Mutating a minibinder against a pea protein

The target is the bifunctional inhibitor/plant lipid transfer protein/seed storage helical domain-containing protein of Pisum sativum.

Target sequence: MKKQQMKLGSLLLLVVLMMSCRLKLSNGMSLCNMNEDGLDACKPSVTQPEPTKPTPKCCEALTGADLQCLCSYKNSAELPLLGIDPTLAASLPKECNLTPPANCD

Starting binder: SPEKIAAAEKALAALLKEAKDKMKNSPPEKFPEIMEEYKAKMPVILDEEGLDDEEEREEMFNRKAFILKLIAKPVANQ

This is the structural model for those sequences.
């Protein structure tokens, strides 16, 4: 039963999301175009006390990410909640040979 | 308005810290319940801060809910 007929655009969007991949709602929600798997891959490289070199998986995730969006979190209280060192996170794109966004060093 | 967005970001960040503290003091089997409790509080905070634009509300809610999910993972990455 379709109770929201006037919102065909919204219904179509929901159907597309459900058909293709559930839009990663189960494990594919994203932050700044980085999904949970990408964030997990990069976390050892941004966590003290012994950060590791970024893996190819981490660097691939950063290549697809919205680095400007990630930069907006550099001063956020949410990084410590996630266990992320802001300084290591800011330097990570360079470790992957990516150009950091302006004003995000 | 940028002022309302910034205030909402701060308020939701404080909410996420509260959720993490509660999860620290709870068994992992309670984490889904805690997540839903704190996700339900997010719209209330957005209302209190006066963030009325539907797109801004949805975008902020989705980002903070995702961060809440990440917090709920028990050392989940790596």
């Amino acid at each position: 039963m379709k109770k929201q007929q006037m919102k065909l655009g919204s219904l179509l969007l929901l159907v597309v999301l459900m058909m293709s991949c559930r839009l990663k709602l189960s494990n594919g929600m994203s932050l700044c175009n980085m999904n949970e798997d990408g964030l997990d891959a990069c976390k050892p490289s941004v966590t003290q006390p012994e950060p590791t070199k970024p893996t190819p998986k981490c660097c691939e995730a950063l290549t697809g990410a919205d680095l400007q969006c990630l930069c907006s979190y550099k001063n956020s209280a949410e990084l410590p909640l996630l266990g992320i060192d802001p300084t290591l996170a800011a330097s990570l794109p360079k470790e992957c040979n990516l150009t950091p966004p302006a004003n995000c060093d | 308005s940028p002022e309302k967005i910034a205030a909402a970001e701060k308020a939701l960040a404080a909410l996420l810290k509260e959720a993490k503290d509660k999860m620290k003091n709870s068994p992992p089997e309670k984490f889904p319940e805690i997540m839903e409790e704190y996700k339900a509080k997010m719209p209330v905070i957005l209302d209190e801060e006066g963030l009325d634009d539907e797109e801004e509300r949805e975008e902020m809610f989705n980002r903070k809910a995702f961060i809440l999910k990440l917090i709920a993972k028990p050392v989940a990455n790596q």

All structures and binding outcomes here are computed predictions, not measurements.

The first candidate puts leucine in place of binder Lys64, which forms a salt bridge with target Glu78, and phenylalanine in place of Leu70, which rests on target Leu82. How does this affect binding? Result: very negatively, most likely. No reliable pose emerges. The lost charge pair or the bulkier ring could be responsible.

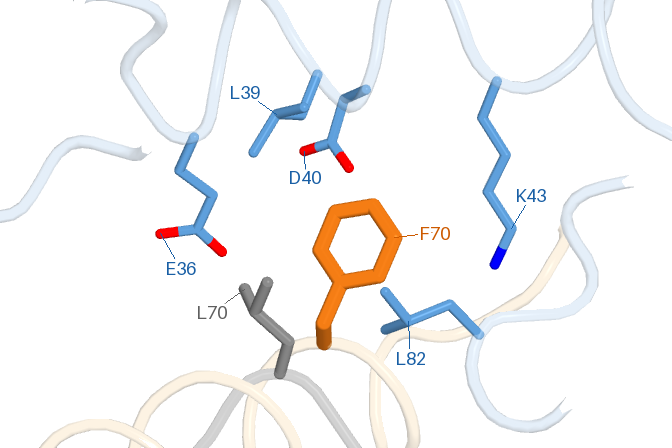
Phenylalanine in place of Leu70 near target Glu36, Leu39 and Leu82, with the old side chain gray, the new one orange and target residues blue. Dashes in these pictures mark polar contacts in a single prediction; a bond that most other predictions lack is treated as absent in the text.

Does histidine in place of Leu16, which lies against target Glu78 from the binder's first helix, impair binding? Result: no, predicted binding is left intact. Histidine keeps the contact and adds a hydrogen bond, perhaps only repaying the cost of shedding water. The starting design remains the reference, the best so far.

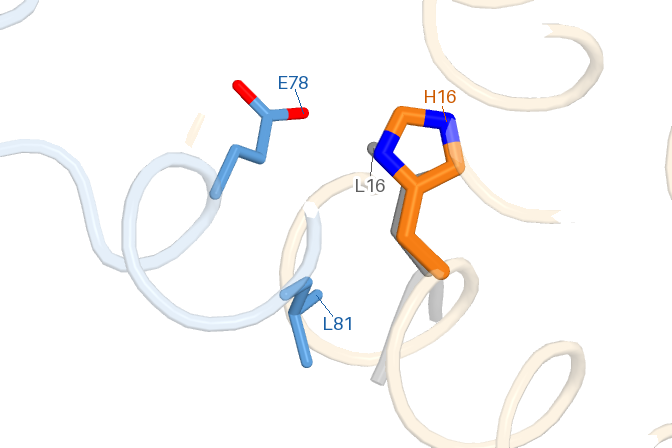
Histidine in place of Leu16, with target Glu78 and Leu81.

Binder Lys24 has no steady target contact, while Lys69, on the third helix, forms a salt bridge with target Glu36. Would leucine in place of Lys24 and tyrosine in place of Lys69 improve on the reference? Result: yes, a large predicted improvement, and both carry forward. Tyr69 hydrogen-bonds to Glu36 and lies against it, while binder Ile71 gains contact with target Leu82. Leu24 stays off the target, so the tyrosine looks the likelier cause, though neither is tested alone.

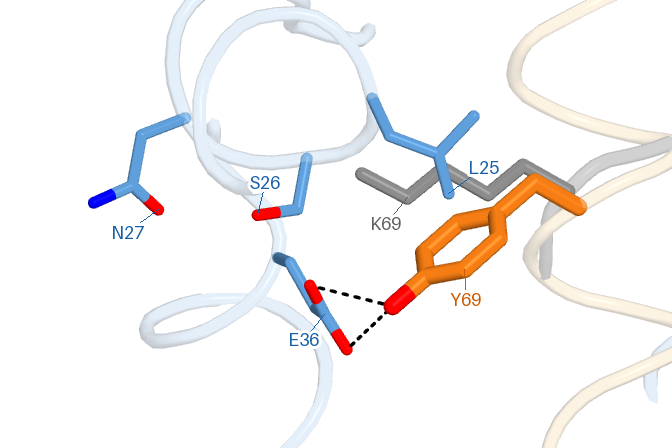
Tyrosine in place of Lys69, with target Leu25, Ser26, Asn27 and Glu36.

Binder Leu70 now only grazes target Glu36, Leu39 and Leu82, and Ile71 sits on target Leu81 and Leu82. What follows from lysine in place of Leu70 and methionine in place of Ile71? Result: greatly reduced predicted binding. The binder finds no dependable pose. A charge beside these leucines may be costly, as may the more flexible methionine.

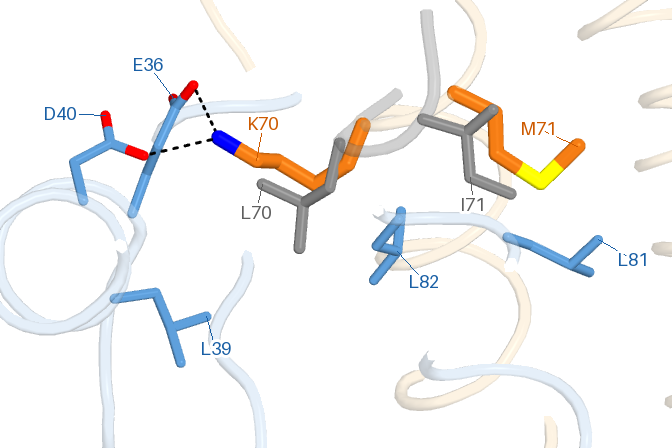
Lysine in place of Leu70 and methionine in place of Ile71, with target Leu39, Leu81 and Leu82.

Is histidine in place of binder Pro74, which makes no lasting target contact, predicted to beat the reference? Result: yes, by a wide margin, and it joins the reference. His74 hydrogen-bonds to target Lys43 and the backbone of Leu82, and nestles against Leu82 and Gly83. Its ring can both donate and accept hydrogen bonds, which probably suits this spot and outweighs binder Ile67 leaving target Tyr73 and Leu82.

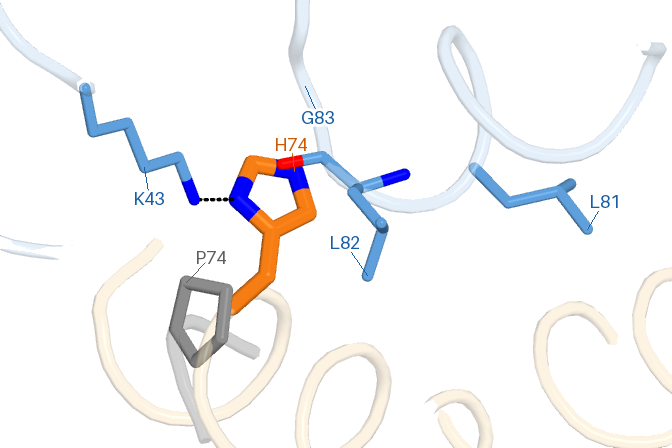
Histidine in place of Pro74, with target Lys43, Leu82 and Gly83 and the old binder overlaid on the new pose.

Binder Lys20 lies along target Leu81 and hydrogen-bonds to its backbone, and Ile67 touches target Leu31. What is the impact of phenylalanine in place of Lys20 and alanine in place of Ile67? Result: strongly negative, most likely. The pose shifts. Phenylalanine still touches Leu81 but cannot make the hydrogen bond, and both Ala67 and binder Arg63 lose Leu31. Either mutation could be to blame.

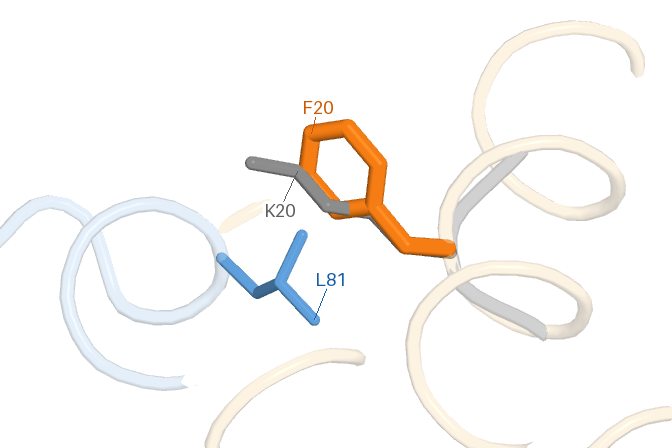
Phenylalanine in place of Lys20, with target Leu81 and the old binder overlaid on the new pose.

Binder Phe66 fits against target Met29, Ser30, Leu31, Glu36 and Leu39. Does glutamine in place of Phe66 impair binding? Result: yes, predicted binding suffers. Glutamine keeps only Met29, and the binder shifts. A polar side chain seems a poor match for this largely hydrophobic patch.

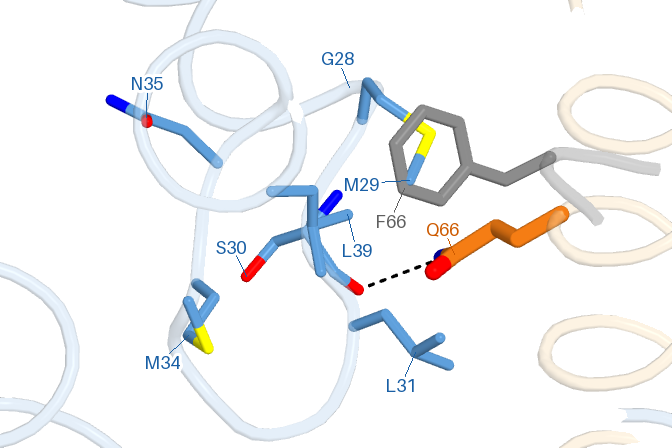
Glutamine in place of Phe66, with target Met29, Ser30, Leu31 and Leu39.

Would asparagine in place of binder Ala13, which touches target Glu78, improve on the reference? Result: no, it is predicted to be a lateral move. Asparagine keeps that contact. Binder Leu16 loses Glu78 as Ile67 gains it, and Lys20 adds a hydrogen bond to the backbone of target Pro80, so the changes may cancel.

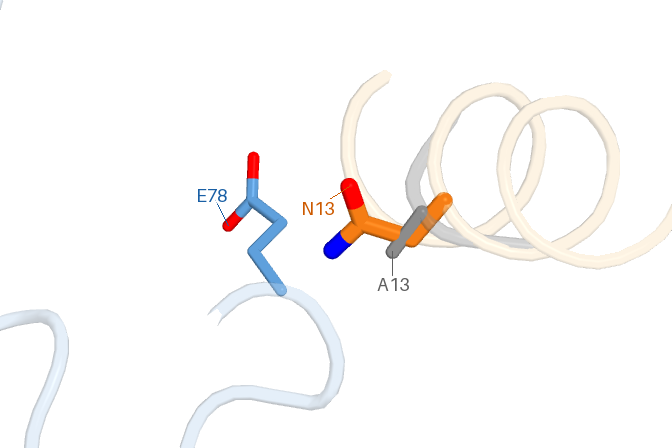
Asparagine in place of Ala13, with target Glu78.

What comes of methionine in place of binder Phe66, the ring covering the patch around target Leu31 and Leu39? Result: sharply reduced predicted binding. Methionine also holds only target Met29, suggesting that the broad, flat ring matters beyond its hydrophobicity. The contacts do not explain why it fares worse than glutamine.

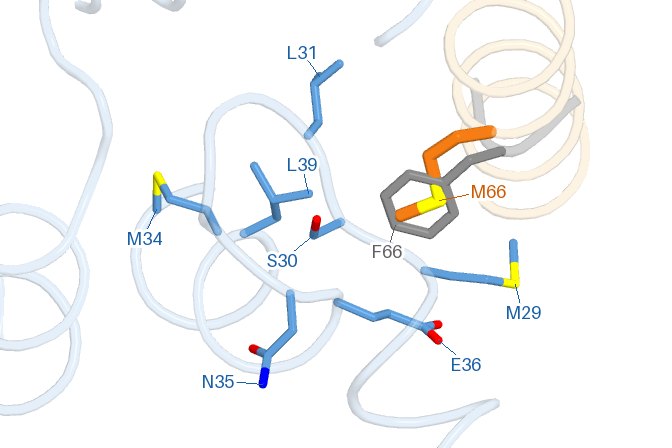
Methionine in place of Phe66, with target Met29, Leu31, Glu36 and Leu39.

Binder Tyr69 hydrogen-bonds to target Glu36, and His74 to target Lys43 and Leu82. Are lysine in place of Tyr69 and aspartate in place of His74 predicted to be an improvement? Result: no, a big step backward. Both form salt bridges, to Glu36 and Lys43 respectively, but the ring contacts and the bond to Leu82 disappear. Exposed charge pairs apparently cannot replace them, though the two effects cannot be separated.

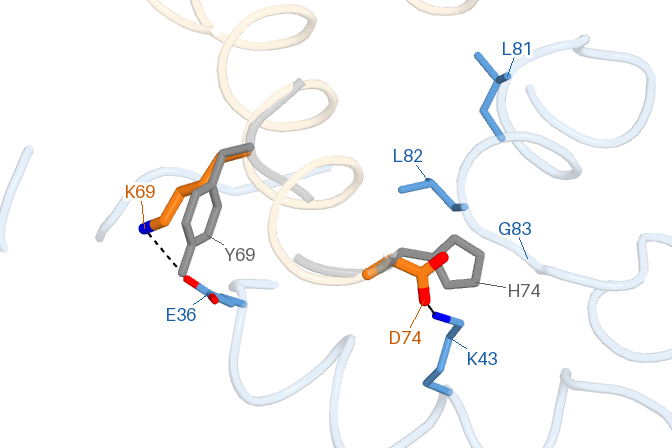
Lysine in place of Tyr69 and aspartate in place of His74, with target Glu36, Lys43 and Leu82.

Binder Asn62 has no steady target partner, unlike Phe66 on the patch around target Leu31. How do glutamate in place of Asn62 and asparagine in place of Phe66 affect binding? Result: negatively, most likely. Glu62 stays unengaged. Asn66 touches target Met29 and hydrogen-bonds to the backbone of Ser30, but loses Leu31, Glu36 and Leu39. The missing ring is the probable cause, as with the single mutations there.

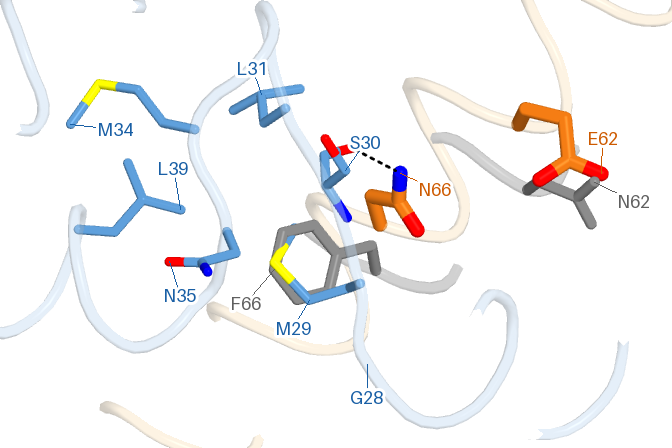
Glutamate in place of Asn62 and asparagine in place of Phe66, with target Met29, Ser30, Leu31 and Leu39.

Does isoleucine in place of the binder's unengaged Asn62 impair binding? Result: no, predicted binding holds about level. Isoleucine just brushes target Met29, presumably burying too little surface to matter. The reference stays.

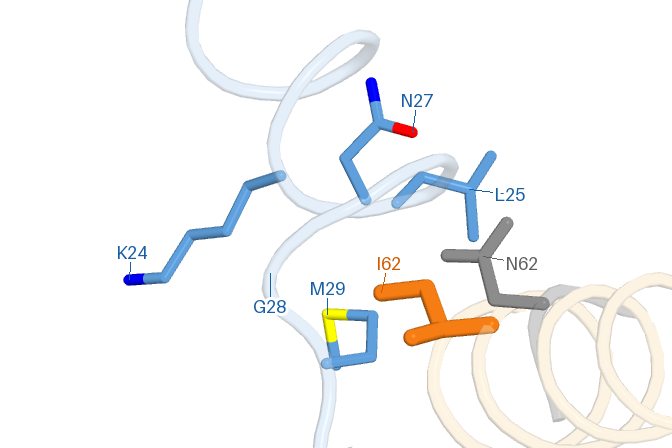
Isoleucine in place of Asn62, with target Asn27, Gly28 and Met29.

Would serine in place of binder Ile71, which sits on target Leu81 and Leu82, improve on the reference? Result: no, a predicted setback. Serine touches Leu81 and hydrogen-bonds to its backbone but loses Leu82, and binder His74 loses its bond to that residue too. Hydrophobic bulk here probably helps seat the histidine.

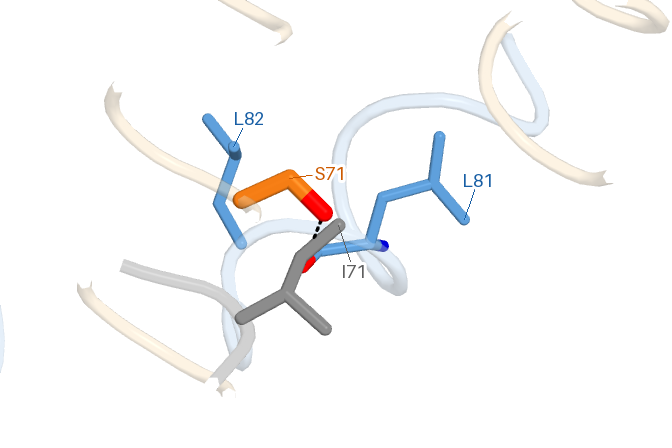
Serine in place of Ile71, with target Leu81 and Leu82.

Binder Lys20 hydrogen-bonds to the backbone of target Leu81, while Ile71 spans Leu81 and Leu82. What follows from glutamate in place of Lys20 and alanine in place of Ile71? Result: reduced predicted binding. Both still touch Leu81, but glutamate cannot donate the hydrogen bond. As with serine, position 71 loses Leu82 and His74 loses its backbone bond. Both mutations may contribute.

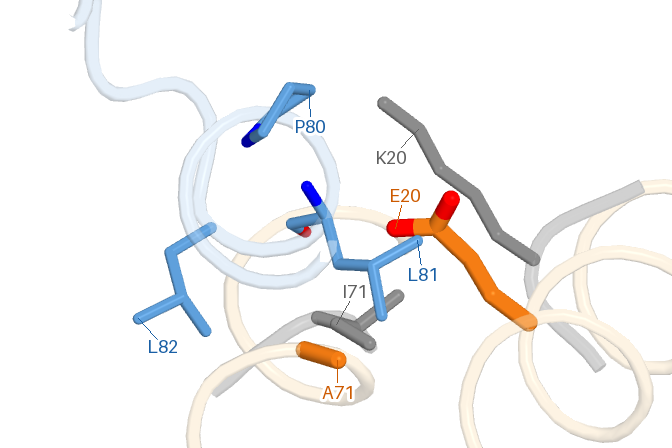
Glutamate in place of Lys20 and alanine in place of Ile71, with target Pro80, Leu81 and Leu82.

Binder Glu58 makes no steady target contact, while His74 links target Lys43 and Leu82. Are lysine in place of Glu58 and lysine in place of His74 predicted to be an improvement? Result: no, a step backward. Lys58 stays off the target, and Lys74 touches Leu82 without either hydrogen bond. Those lost bonds, and a positive charge near Lys43, are plausible causes.

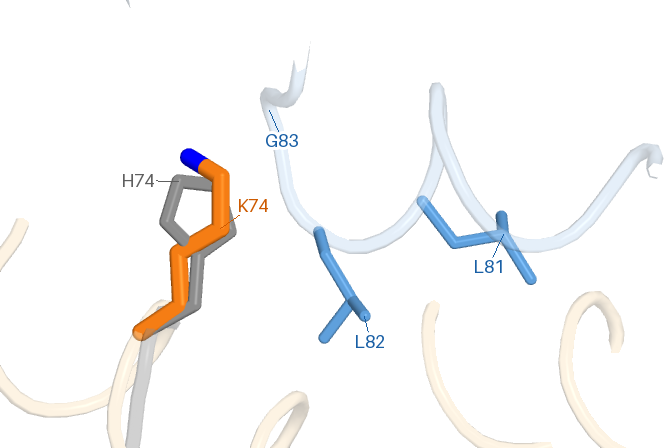
Lysine in place of His74, with target Leu81, Leu82 and Gly83 and the old binder overlaid on the new pose.

Binder Ala13 touches target Glu78, and Lys73 forms salt bridges with target Glu36 and Asp40. What is the impact of glycine in place of Ala13 and serine in place of Lys73? Result: negative, most likely. Both barely reach the target, and the salt bridges vanish. That loss may explain it, though glycine could also loosen the first helix.

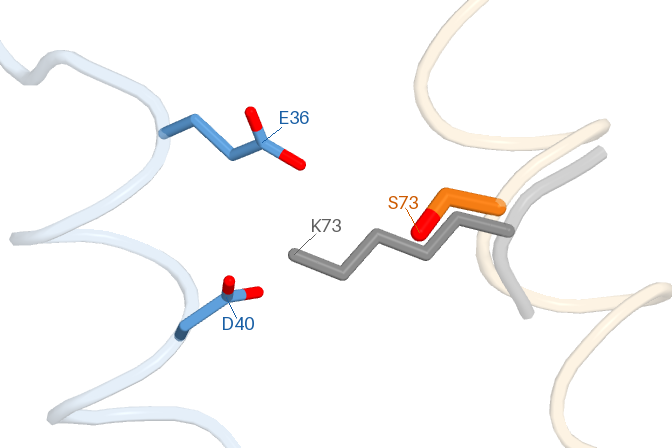
Serine in place of Lys73, with target Glu36 and Asp40.

The best design overall carries leucine in place of Lys24, tyrosine in place of Lys69 and histidine in place of Pro74. It is predicted to bind far better than the start, with a confidently modelled interface.

Final binder: SPEKIAAAEKALAALLKEAKDKMLNSPPEKFPEIMEEYKAKMPVILDEEGLDDEEEREEMFNRKAFILYLIAKHVANQ

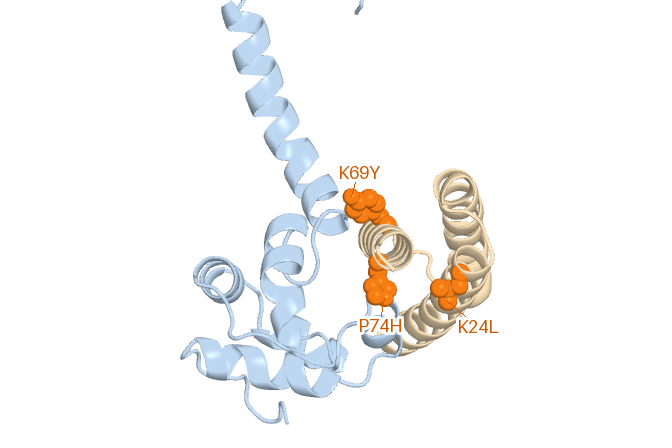
The final complex, with the target pale blue, the binder pale orange and the mutated side chains as orange spheres.

For this target, the predictions favor phenylalanine at binder position 66 over target Met29, Leu31 and Leu39, a bulky hydrophobic residue such as isoleucine at 71 on target Leu81 and Leu82, and histidine at 74 between target Lys43 and Leu82. Evidence from paired mutations also supports tyrosine at 69 against target Glu36, leucine at 70, isoleucine at 67, and lysines at 20, 64 and 73, which meet the target's Leu81 backbone, Glu78, and Glu36 with Asp40, respectively. Binder positions 13, 16 and 62 tolerate some change without gain. The predictions argue against removing the ring at 66, shrinking 71, putting a charge at 74, or giving up a broad contact for a lone hydrogen bond or salt bridge.